# Antibody variants against an archaeal ferredoxin-type protein

Our target is a 4Fe-4S ferredoxin-type domain-containing protein from Archaea.

Target sequence: MIEIFVDSEKCTGCGECIRVCPKGPRIYRIIGKNGRETVEVVDKSFCIGCTTCVMACKPKAIRLERGW

Starting antibody Fv, numbered sequentially along each chain: VH: EVQLVESGGGLVQPGGSLRLSCAASGFTLGTSSMNWVRQAPGKGLEWVGEIRSIARYDTTHYAESVKGRFTISRDDSKNSLYLQMNSLKTEDTAVYYCARQIPPGYVVDDDGGYSYPWGQGTTVTVSS VL: DIVMTQTPLSLSVTPGQPASISCKSSQSLLFKDDKSLDNWVLQKPGQSPQRLIYEASNRLSGVPDRFSGSGSGTDFTLKISRVEAEDVGVYYCMQSLKPWTFGQGTKLEIK

In silico complex, binder last:
């Protein structure tokens, strides 16, 4: 099982993690509130751990870990 | 509050040049793809071009009708978008709008969020 | 280019009646075989355009719930459950999968 962590303080809401991941729209959403946009994980079960989203994230807001 | 304010329109002769500006507030321009759209008098909306976000390497794309004559740029220090229009033609007469791209996967929360407004527009008239 | 075709091009509606506008795209608007990137834009008389619907069915903040979008792939519909006087204007469908293209517009008027 893959755990996905998004640091909301670093995230800019650019959506590149969604664009580069084959299942991006199933895993992530961009939520807008309080004048800010950040990425939120909605269904980690679609993640296979390929790390493409981590490498595409310029602010380095995404981290993947193998969970227990 | 997110706002986009266009400026720089005016009356210009065919063959002339203008530079339009779009000043953004309430968000950082470079985090989004931005678009220019125009509307000729009595006509519908026509896409003019885009500049993509910093994450997408600021690449630009243009409608065929303006390619080679118009250039889009962004000044991050001024949080402003520009449309440089050269070799203007009478068919370029329109109201010009800037507008923010909504990224795929965006969801509006009940608490509200960023709006995706268009600017008020700036009028370009190309006439002898 | 992806061509967006709207029908009808003009509507005249009695207040309180429903309205429906159809939009067809020349190519599928599916993004990652999931969301369709169809948008609905309203331009009220004398105003700049405003987006109502994105991703075929999602309302932007502040858009009344009498507006609803539906459809997937190439066929999309905007419905207004009960038309009000403030709803007059020109409605455009627009695709955002590729460089934006707009439908011809549908002018909504009150009888």
């Amino acid at each position: 099982m893959i755990e996905i962590f998004v640091d909301s303080e670093k995230c800019t809401g650019c959506g590149e993690c969604i664009r580069v991941c084959p299942k991006g729209p199933r895993i992530y959403r961009i939520i807008g509130k309080n004048g800010r946009e950040t990425v939120e994980v909605v269904d980690k079960s679609f993640c296979i751990g390929c790390t493409t989203c981590v490498m595409a994230c310029k602010p380095k807001a995404i981290r993947l870990e193998r969970g227990w | 509050e997110v706002q986009l304010v266009e400026s720089g329109g005016g009356l210009v002769q065919p063959g002339g040049s203008l530079r339009l500006s779009c000043a953004a507030s309430g968000f950082t321009l470079g985090t989004s793809s931005m678009n220019w759209v125009r509307q000729a008098p009595g006509k519908g909306l026509e896409w003019v071009g885009e500049i993509r976000s910093i994450a997408r390497y600021d690449t630009t794309h243009y409608a065929e009708s303006v390619k080679g004559r118009f250039t889009i740029s962004r000044d991050d220090s001024k949080n402003s978008l520009y449309l440089q229009m050269n070799s203007l033609k009478t068919e370029d007469t329109a109201v010009y709008y800037c507008a923010r791209q909504i990224p795929p996967g965006y969801v509006v929360d009940d608490d509200g969020g960023y709006s995706y407004p268009w600017g008020q527009g700036t009028t370009v008239t190309v006439s002898s | 280019d992806i061509v967006m075709t709207q029908t009808p091009l003009s509507l005249s509606v009695t207040p309180g009646q429903p309205a429906s506008i159809s939009c067809k795209s020349s190519q599928s608007l599916l993004f990652k075989d999931d969301k369709s990137l169809d948008n609905w834009v309203l331009q009220k008389p004398g105003q700049s355009p405003q987006r109502l619907i994105y991703e075929a069915s999602n309302r932007l903040s502040g858009v009344p719930d009498r507006f609803s979008g539906s459809g997937s792939g190439t066929d999309f519909t905007l419905k207004i459950s009960r038309v009000e006087a403030e709803d007059v204007g020109v409605y455009y469908c627009m695709q955002s999968l590729k460089p934006w293209t707009f439908g011809q517009g549908t002018k909504l008027e009150i009888k």

Every structure and binding outcome here comes from computation, and none from measurement.

## The light-chain loop and the first heavy-chain loops

We begin with light-chain K35L in CDR-L1, where the lysine only grazes target P25. Predicted affinity is much higher, and this design becomes the current lead. The leucine now rests against P25, and nearby light-chain D34 settles against target R26, although CDR-H3 loses contacts with target G32. A nonpolar side chain probably suits the proline ring better than a charged one.

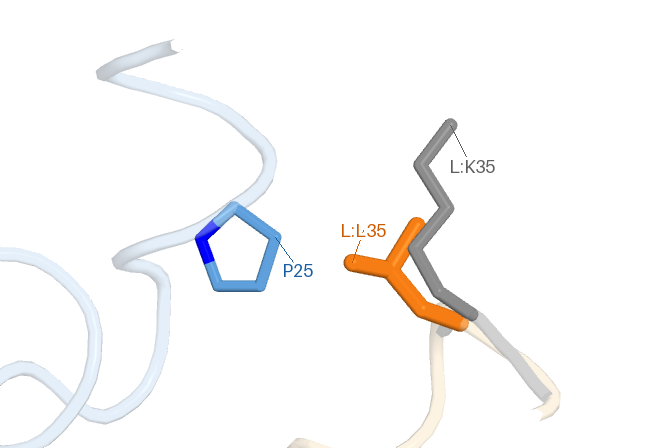
Light-chain K35L beside target P25, with the old side chain in gray, the new one in orange and the target in blue. Here and below, any dashes link polar atoms that lie close in one sampled model; the text follows the consensus of the predictions, so the two can differ.

Next come heavy-chain T31H in CDR-H1 and I54E in CDR-H2. The threonine just brushes target C14, as the isoleucine does target K58. The pair is expected to help, and both replacements join the current lead. The histidine lies against target T12, and the glutamate forms a backbone hydrogen bond with K58. Either could explain the gain.

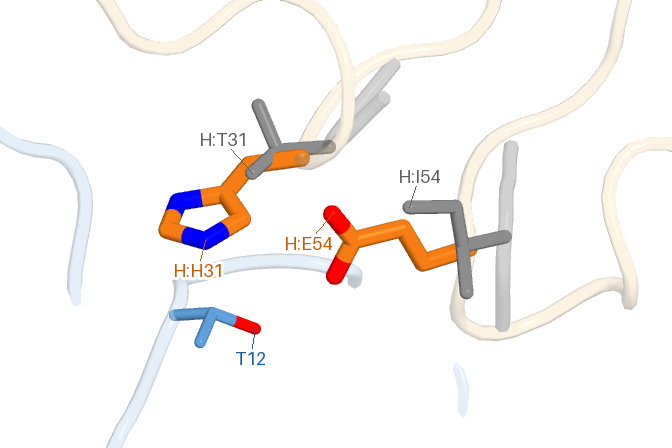
Heavy-chain T31H and I54E, shown with target T12.

## CDR-H3 and the contacts around target R19

Now take heavy-chain V108D, at a CDR-H3 position with no lasting hold on the target. Predicted affinity is about the same, so the current lead stays. The aspartate finds no partner either, which may be why its charge matters so little.

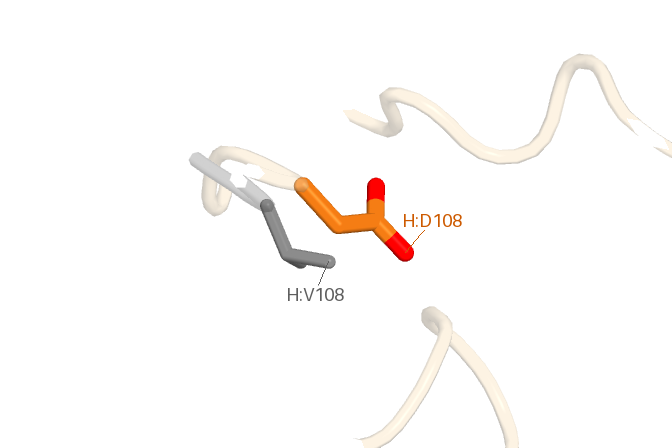
Heavy-chain V108D, with no target residue near enough to draw.

Light-chain K32I replaces a lysine that lies along target R19, P22 and P25 and hydrogen-bonds to the R19 backbone. This is expected to hurt badly, and we keep the lysine. Isoleucine touches the same residues but loses the hydrogen bond, and light-chain F31 comes away from target I18 and P25. A new salt bridge from light-chain D33 to target R26 does not compensate. The site seems to need the lysine's polar tip as well as its hydrocarbon stem.

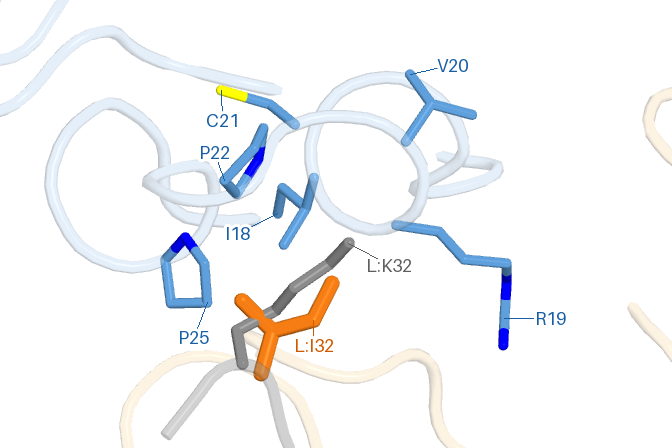
Light-chain K32I among target I18, R19, P22 and P25.

With heavy-chain V107D, we change a valine that leans on target R29 and pairs its backbone with that of target I30. The prediction hardly moves, and the valine stays. Aspartate gives up the R29 contact but keeps the backbone hydrogen bond, which plausibly matters more here than the side chain.

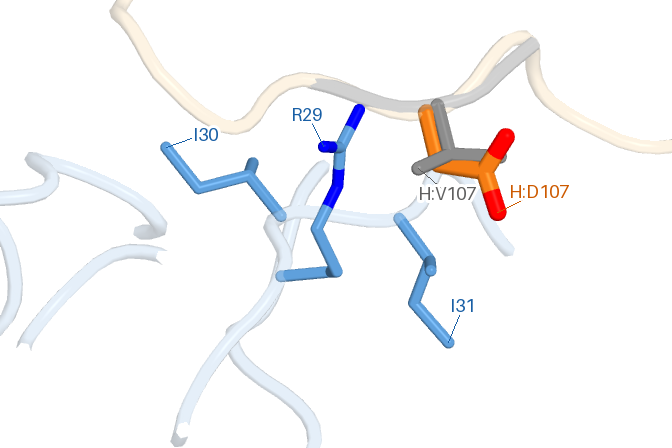
Heavy-chain V107D alongside target R29, I30 and I31.

## The rim and the aromatic side chains

Heavy-chain G26D sits in CDR-H1, where the glycine only just reaches target G35. Predicted affinity is essentially unchanged, and the current lead stands. The aspartate makes no stable contact, suggesting that this edge contributes little.

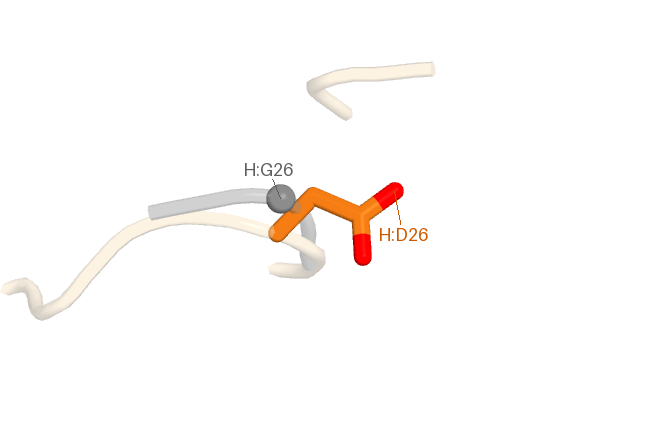
Heavy-chain G26D, with no target residue within drawing range.

The next design combines heavy-chain E54I and Y57W with light-chain D33Y. The glutamate has its backbone hydrogen bond to target K58, the tyrosine rests on that same lysine, and the aspartate has no regular partner. Predicted affinity is much lower, so none is kept. Both K58 contacts survive, and the new light-chain tyrosine lies against target K23 and R26, hydrogen-bonding to K23. However, light-chain F31 loses target I18, and light-chain K32 loses target P22. The added bulk may disturb CDR-L1, though we cannot single out one replacement.

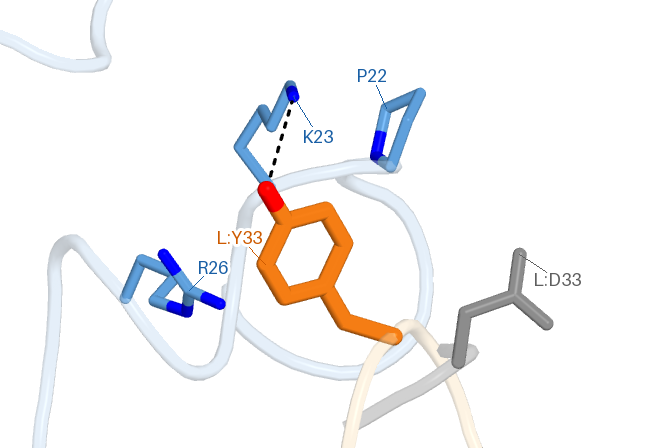
Light-chain D33Y near target P22, K23 and R26.

Consider heavy-chain D111Y together with light-chain F31M. The aspartate hydrogen-bonds to the backbone of target N34, while the phenylalanine covers target I18, R19 and P25. The pair is expected to hurt a great deal, and we set it aside. The tyrosine holds on to nothing, and the methionine only skims the patch that the ring covered. Losing the hydrogen bond, the broad aromatic face or both could account for this.

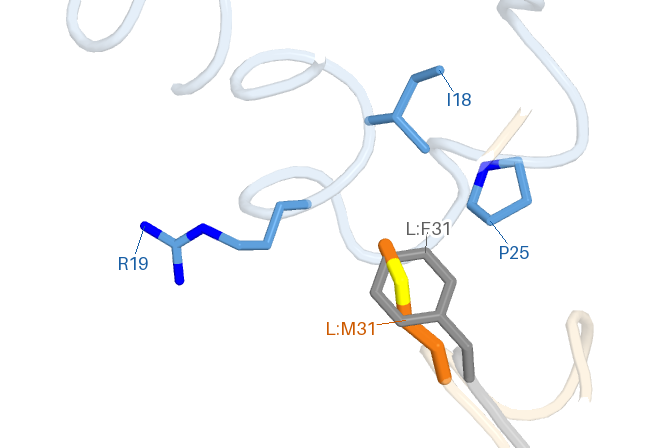
Light-chain F31M facing target I18, R19 and P25.

Heavy-chain Y114R and Y116M come with light-chain L35E. Beforehand, heavy-chain Y114 lightly touches target G35 and E37, heavy-chain Y116 hydrogen-bonds to E37, and the leucine sits on target P25. Predicted affinity is lower, leaving the current lead in place. None of the new residues keeps a steady contact, not even the arginine that might have paired with E37. The likely costs are the tyrosine's hydrogen bond and the nonpolar cover on P25.

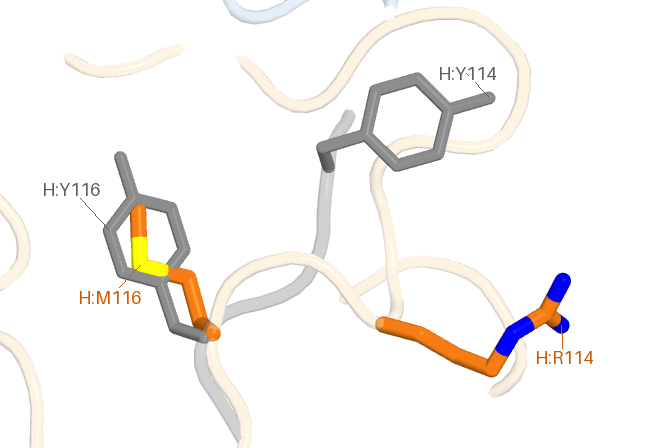
Heavy-chain Y114R and Y116M, with the old binder laid onto the new pose and no target residue close enough to draw.

## CDR-H2, CDR-L1 and the target's helices

We turn to heavy-chain H31N and E54K with light-chain K32G. The histidine touches target T12, the glutamate bonds to target K58, and the lysine spans target R19, P22 and P25. Predicted affinity falls sharply, and we keep none of them. The complex has no reliable modelled arrangement, so contacts cannot explain the result. Removing light-chain K32 is a reasonable suspect, given K32I, but the other replacements may contribute.

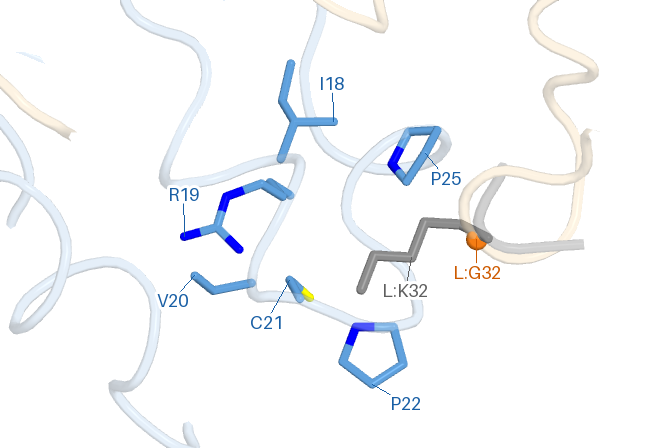
Light-chain K32G, shown with target I18 through P22 and P25.

Another design joins heavy-chain V108D to light-chain D34Y and D38L. Of the old residues, only light-chain D34 engages the target, through a salt bridge to R26. The combination is expected to help, and all three replacements enter the current lead. The tyrosine trades the salt bridge for packing against target P25 and R26, while the other two still make no steady contact. Since V108D alone changes little, the ring is a plausible source of the gain, though D38L could act indirectly.

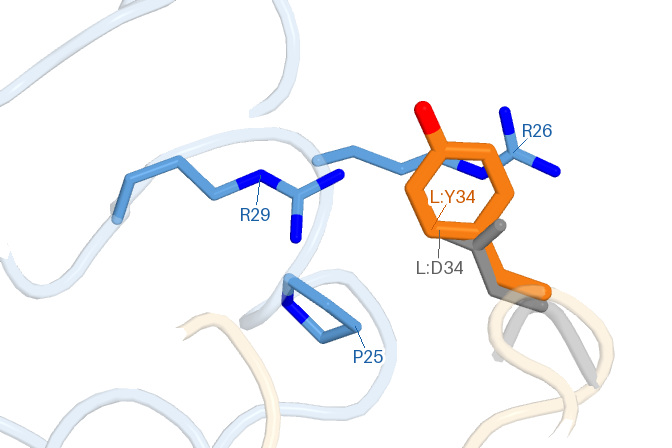
Light-chain D34Y next to target P25, R26 and R29.

Now we pair heavy-chain R56Y with light-chain K32N. The arginine forms a salt bridge with target E16 and lies against target R19 despite their like charges. The lysine bonds to the R19 backbone and touches target P22 and P25. Predicted affinity is far lower, and the current lead holds. No dependable pose emerges to show why. Asparagine may be too short to stand in for lysine, and tyrosine has no charge to offer E16.

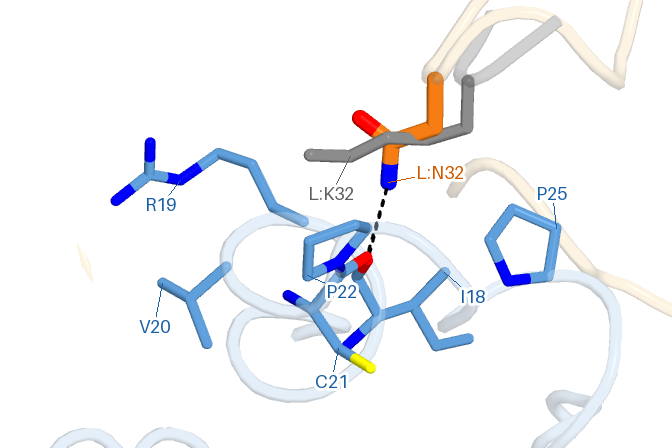
Light-chain K32N, shown with target I18 through P22 and P25.

## The target's strand and the patch around P25

Heavy-chain V107I and light-chain F31Y are both conservative replacements. The valine contacts target R29 and I31 and bonds to the I30 backbone, and the phenylalanine covers target I18, R19 and P25. Predicted affinity stays about level, so neither is adopted. Isoleucine keeps the valine's contacts, and both it and heavy-chain D109 gain backbone hydrogen bonds to target G32. The tyrosine retains only P25. A gain on the strand may offset a loss on the helix, or both may be minor.

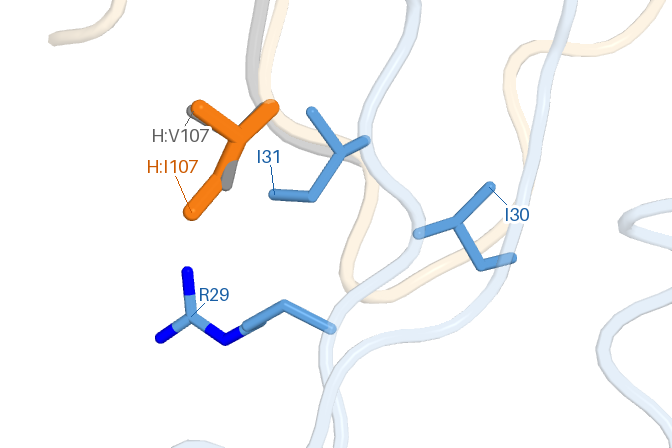
Heavy-chain V107I against target R29, I30 and I31.

Light-chain F31Y also appears alongside light-chain Y34D. Here the old phenylalanine touches target I18, R19 and P25, and the old tyrosine touches target P25 and R26. This pair is expected to hurt and is not carried forward. The new tyrosine keeps only P25, the aspartate keeps only R26, and heavy-chain E54 loses its bond to target K58. Comparison with the previous design suggests that the ring at light-chain position 34 matters, although F31Y may carry its own cost.

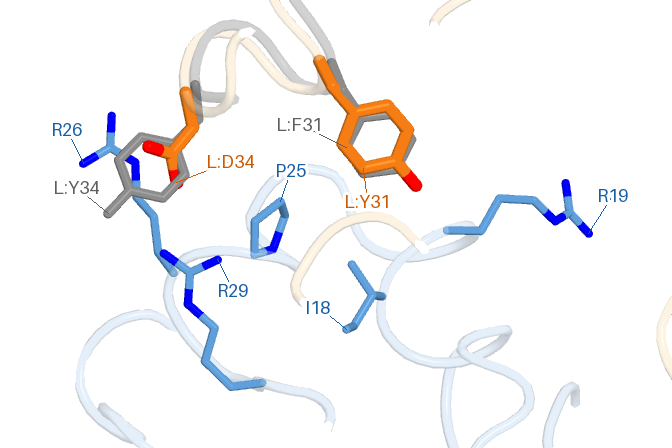
Light-chain F31Y and Y34D with target I18, R19, P25, R26 and R29.

Take heavy-chain R56W with light-chain Y34V and L35Y. The arginine touches target R19 and pairs with target E16, the tyrosine covers target P25 and R26, and the leucine rests on P25. Predicted affinity drops steeply, so the current lead remains. The new residues pack against the same partners, and light-chain Y35 even hydrogen-bonds to the backbone of target P25 and Y28. Yet the E16 salt bridge is gone, and light-chain K32 slips off target P22. Lost charge pairing or a poorer loop fit could be responsible.

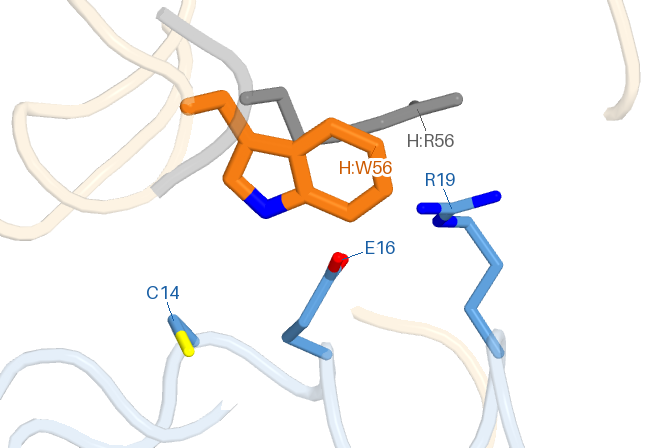
Heavy-chain R56W near target C14, E16 and R19.

Heavy-chain V107L lengthens the valine that sits against target R29 and I31 and bonds to the I30 backbone. It is expected to make little difference, and we keep valine. Leucine preserves those contacts, again suggesting a tolerant position. Heavy-chain R56 loses its packing and salt bridge with target E16 here, so that bridge alone probably does not explain the large drops in designs that replace the arginine.

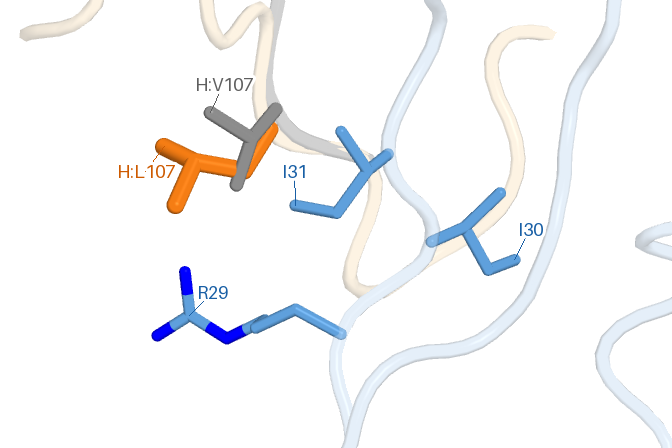
Heavy-chain V107L beside target R29, I30 and I31.

## The whole interface

The best design overall carries heavy-chain T31H, I54E and V108D with light-chain D34Y, K35L and D38L. Its predicted affinity is much higher than that of the start, and its interface is modelled with confidence.

Final sequence: VH: EVQLVESGGGLVQPGGSLRLSCAASGFTLGHSSMNWVRQAPGKGLEWVGEIRSEARYDTTHYAESVKGRFTISRDDSKNSLYLQMNSLKTEDTAVYYCARQIPPGYVDDDDGGYSYPWGQGTTVTVSS VL: DIVMTQTPLSLSVTPGQPASISCKSSQSLLFKDYLSLLNWVLQKPGQSPQRLIYEASNRLSGVPDRFSGSGSGTDFTLKISRVEAEDVGVYYCMQSLKPWTFGQGTKLEIK

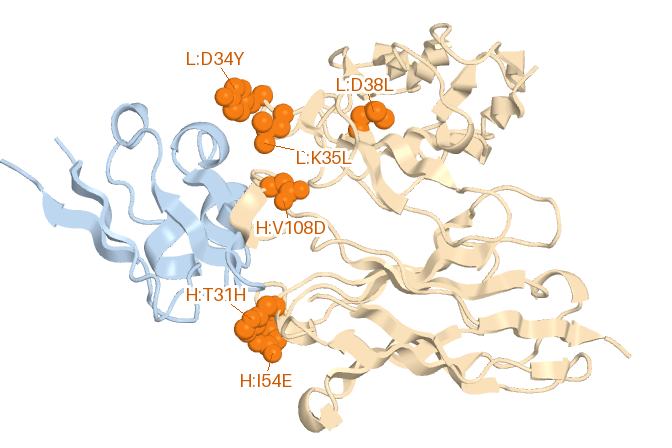
The final complex, with the target in pale blue, the binder in pale orange and side chains that differ from the start as orange spheres.

So what does this target want? The predictions favor a CDR-L1 that covers target P25 and its neighbors. That means phenylalanine at light-chain position 31, tyrosine at 34 and leucine at 35, with lysine at 32 reaching the backbone of target R19. The evidence is cleanest for the leucine and lysine, where single replacements have large predicted effects.

On the heavy chain, the favored design pairs the CDR-H3 backbone with target I30 and offers R100 and Y116 as charged and polar partners for target E37. It also places heavy-chain H31 at target T12, heavy-chain E54 at target K58 and heavy-chain R56 at target E16, though support for these comes from combined replacements. Heavy-chain positions 26, 107 and 108 tolerate the changes tried.

The predictions argue against removing light-chain K32, putting a charge at light-chain position 35 or giving up the aromatic rings around target P25. They also suggest caution with bulky additions that make new contacts while loosening the hold of light-chain F31 and K32.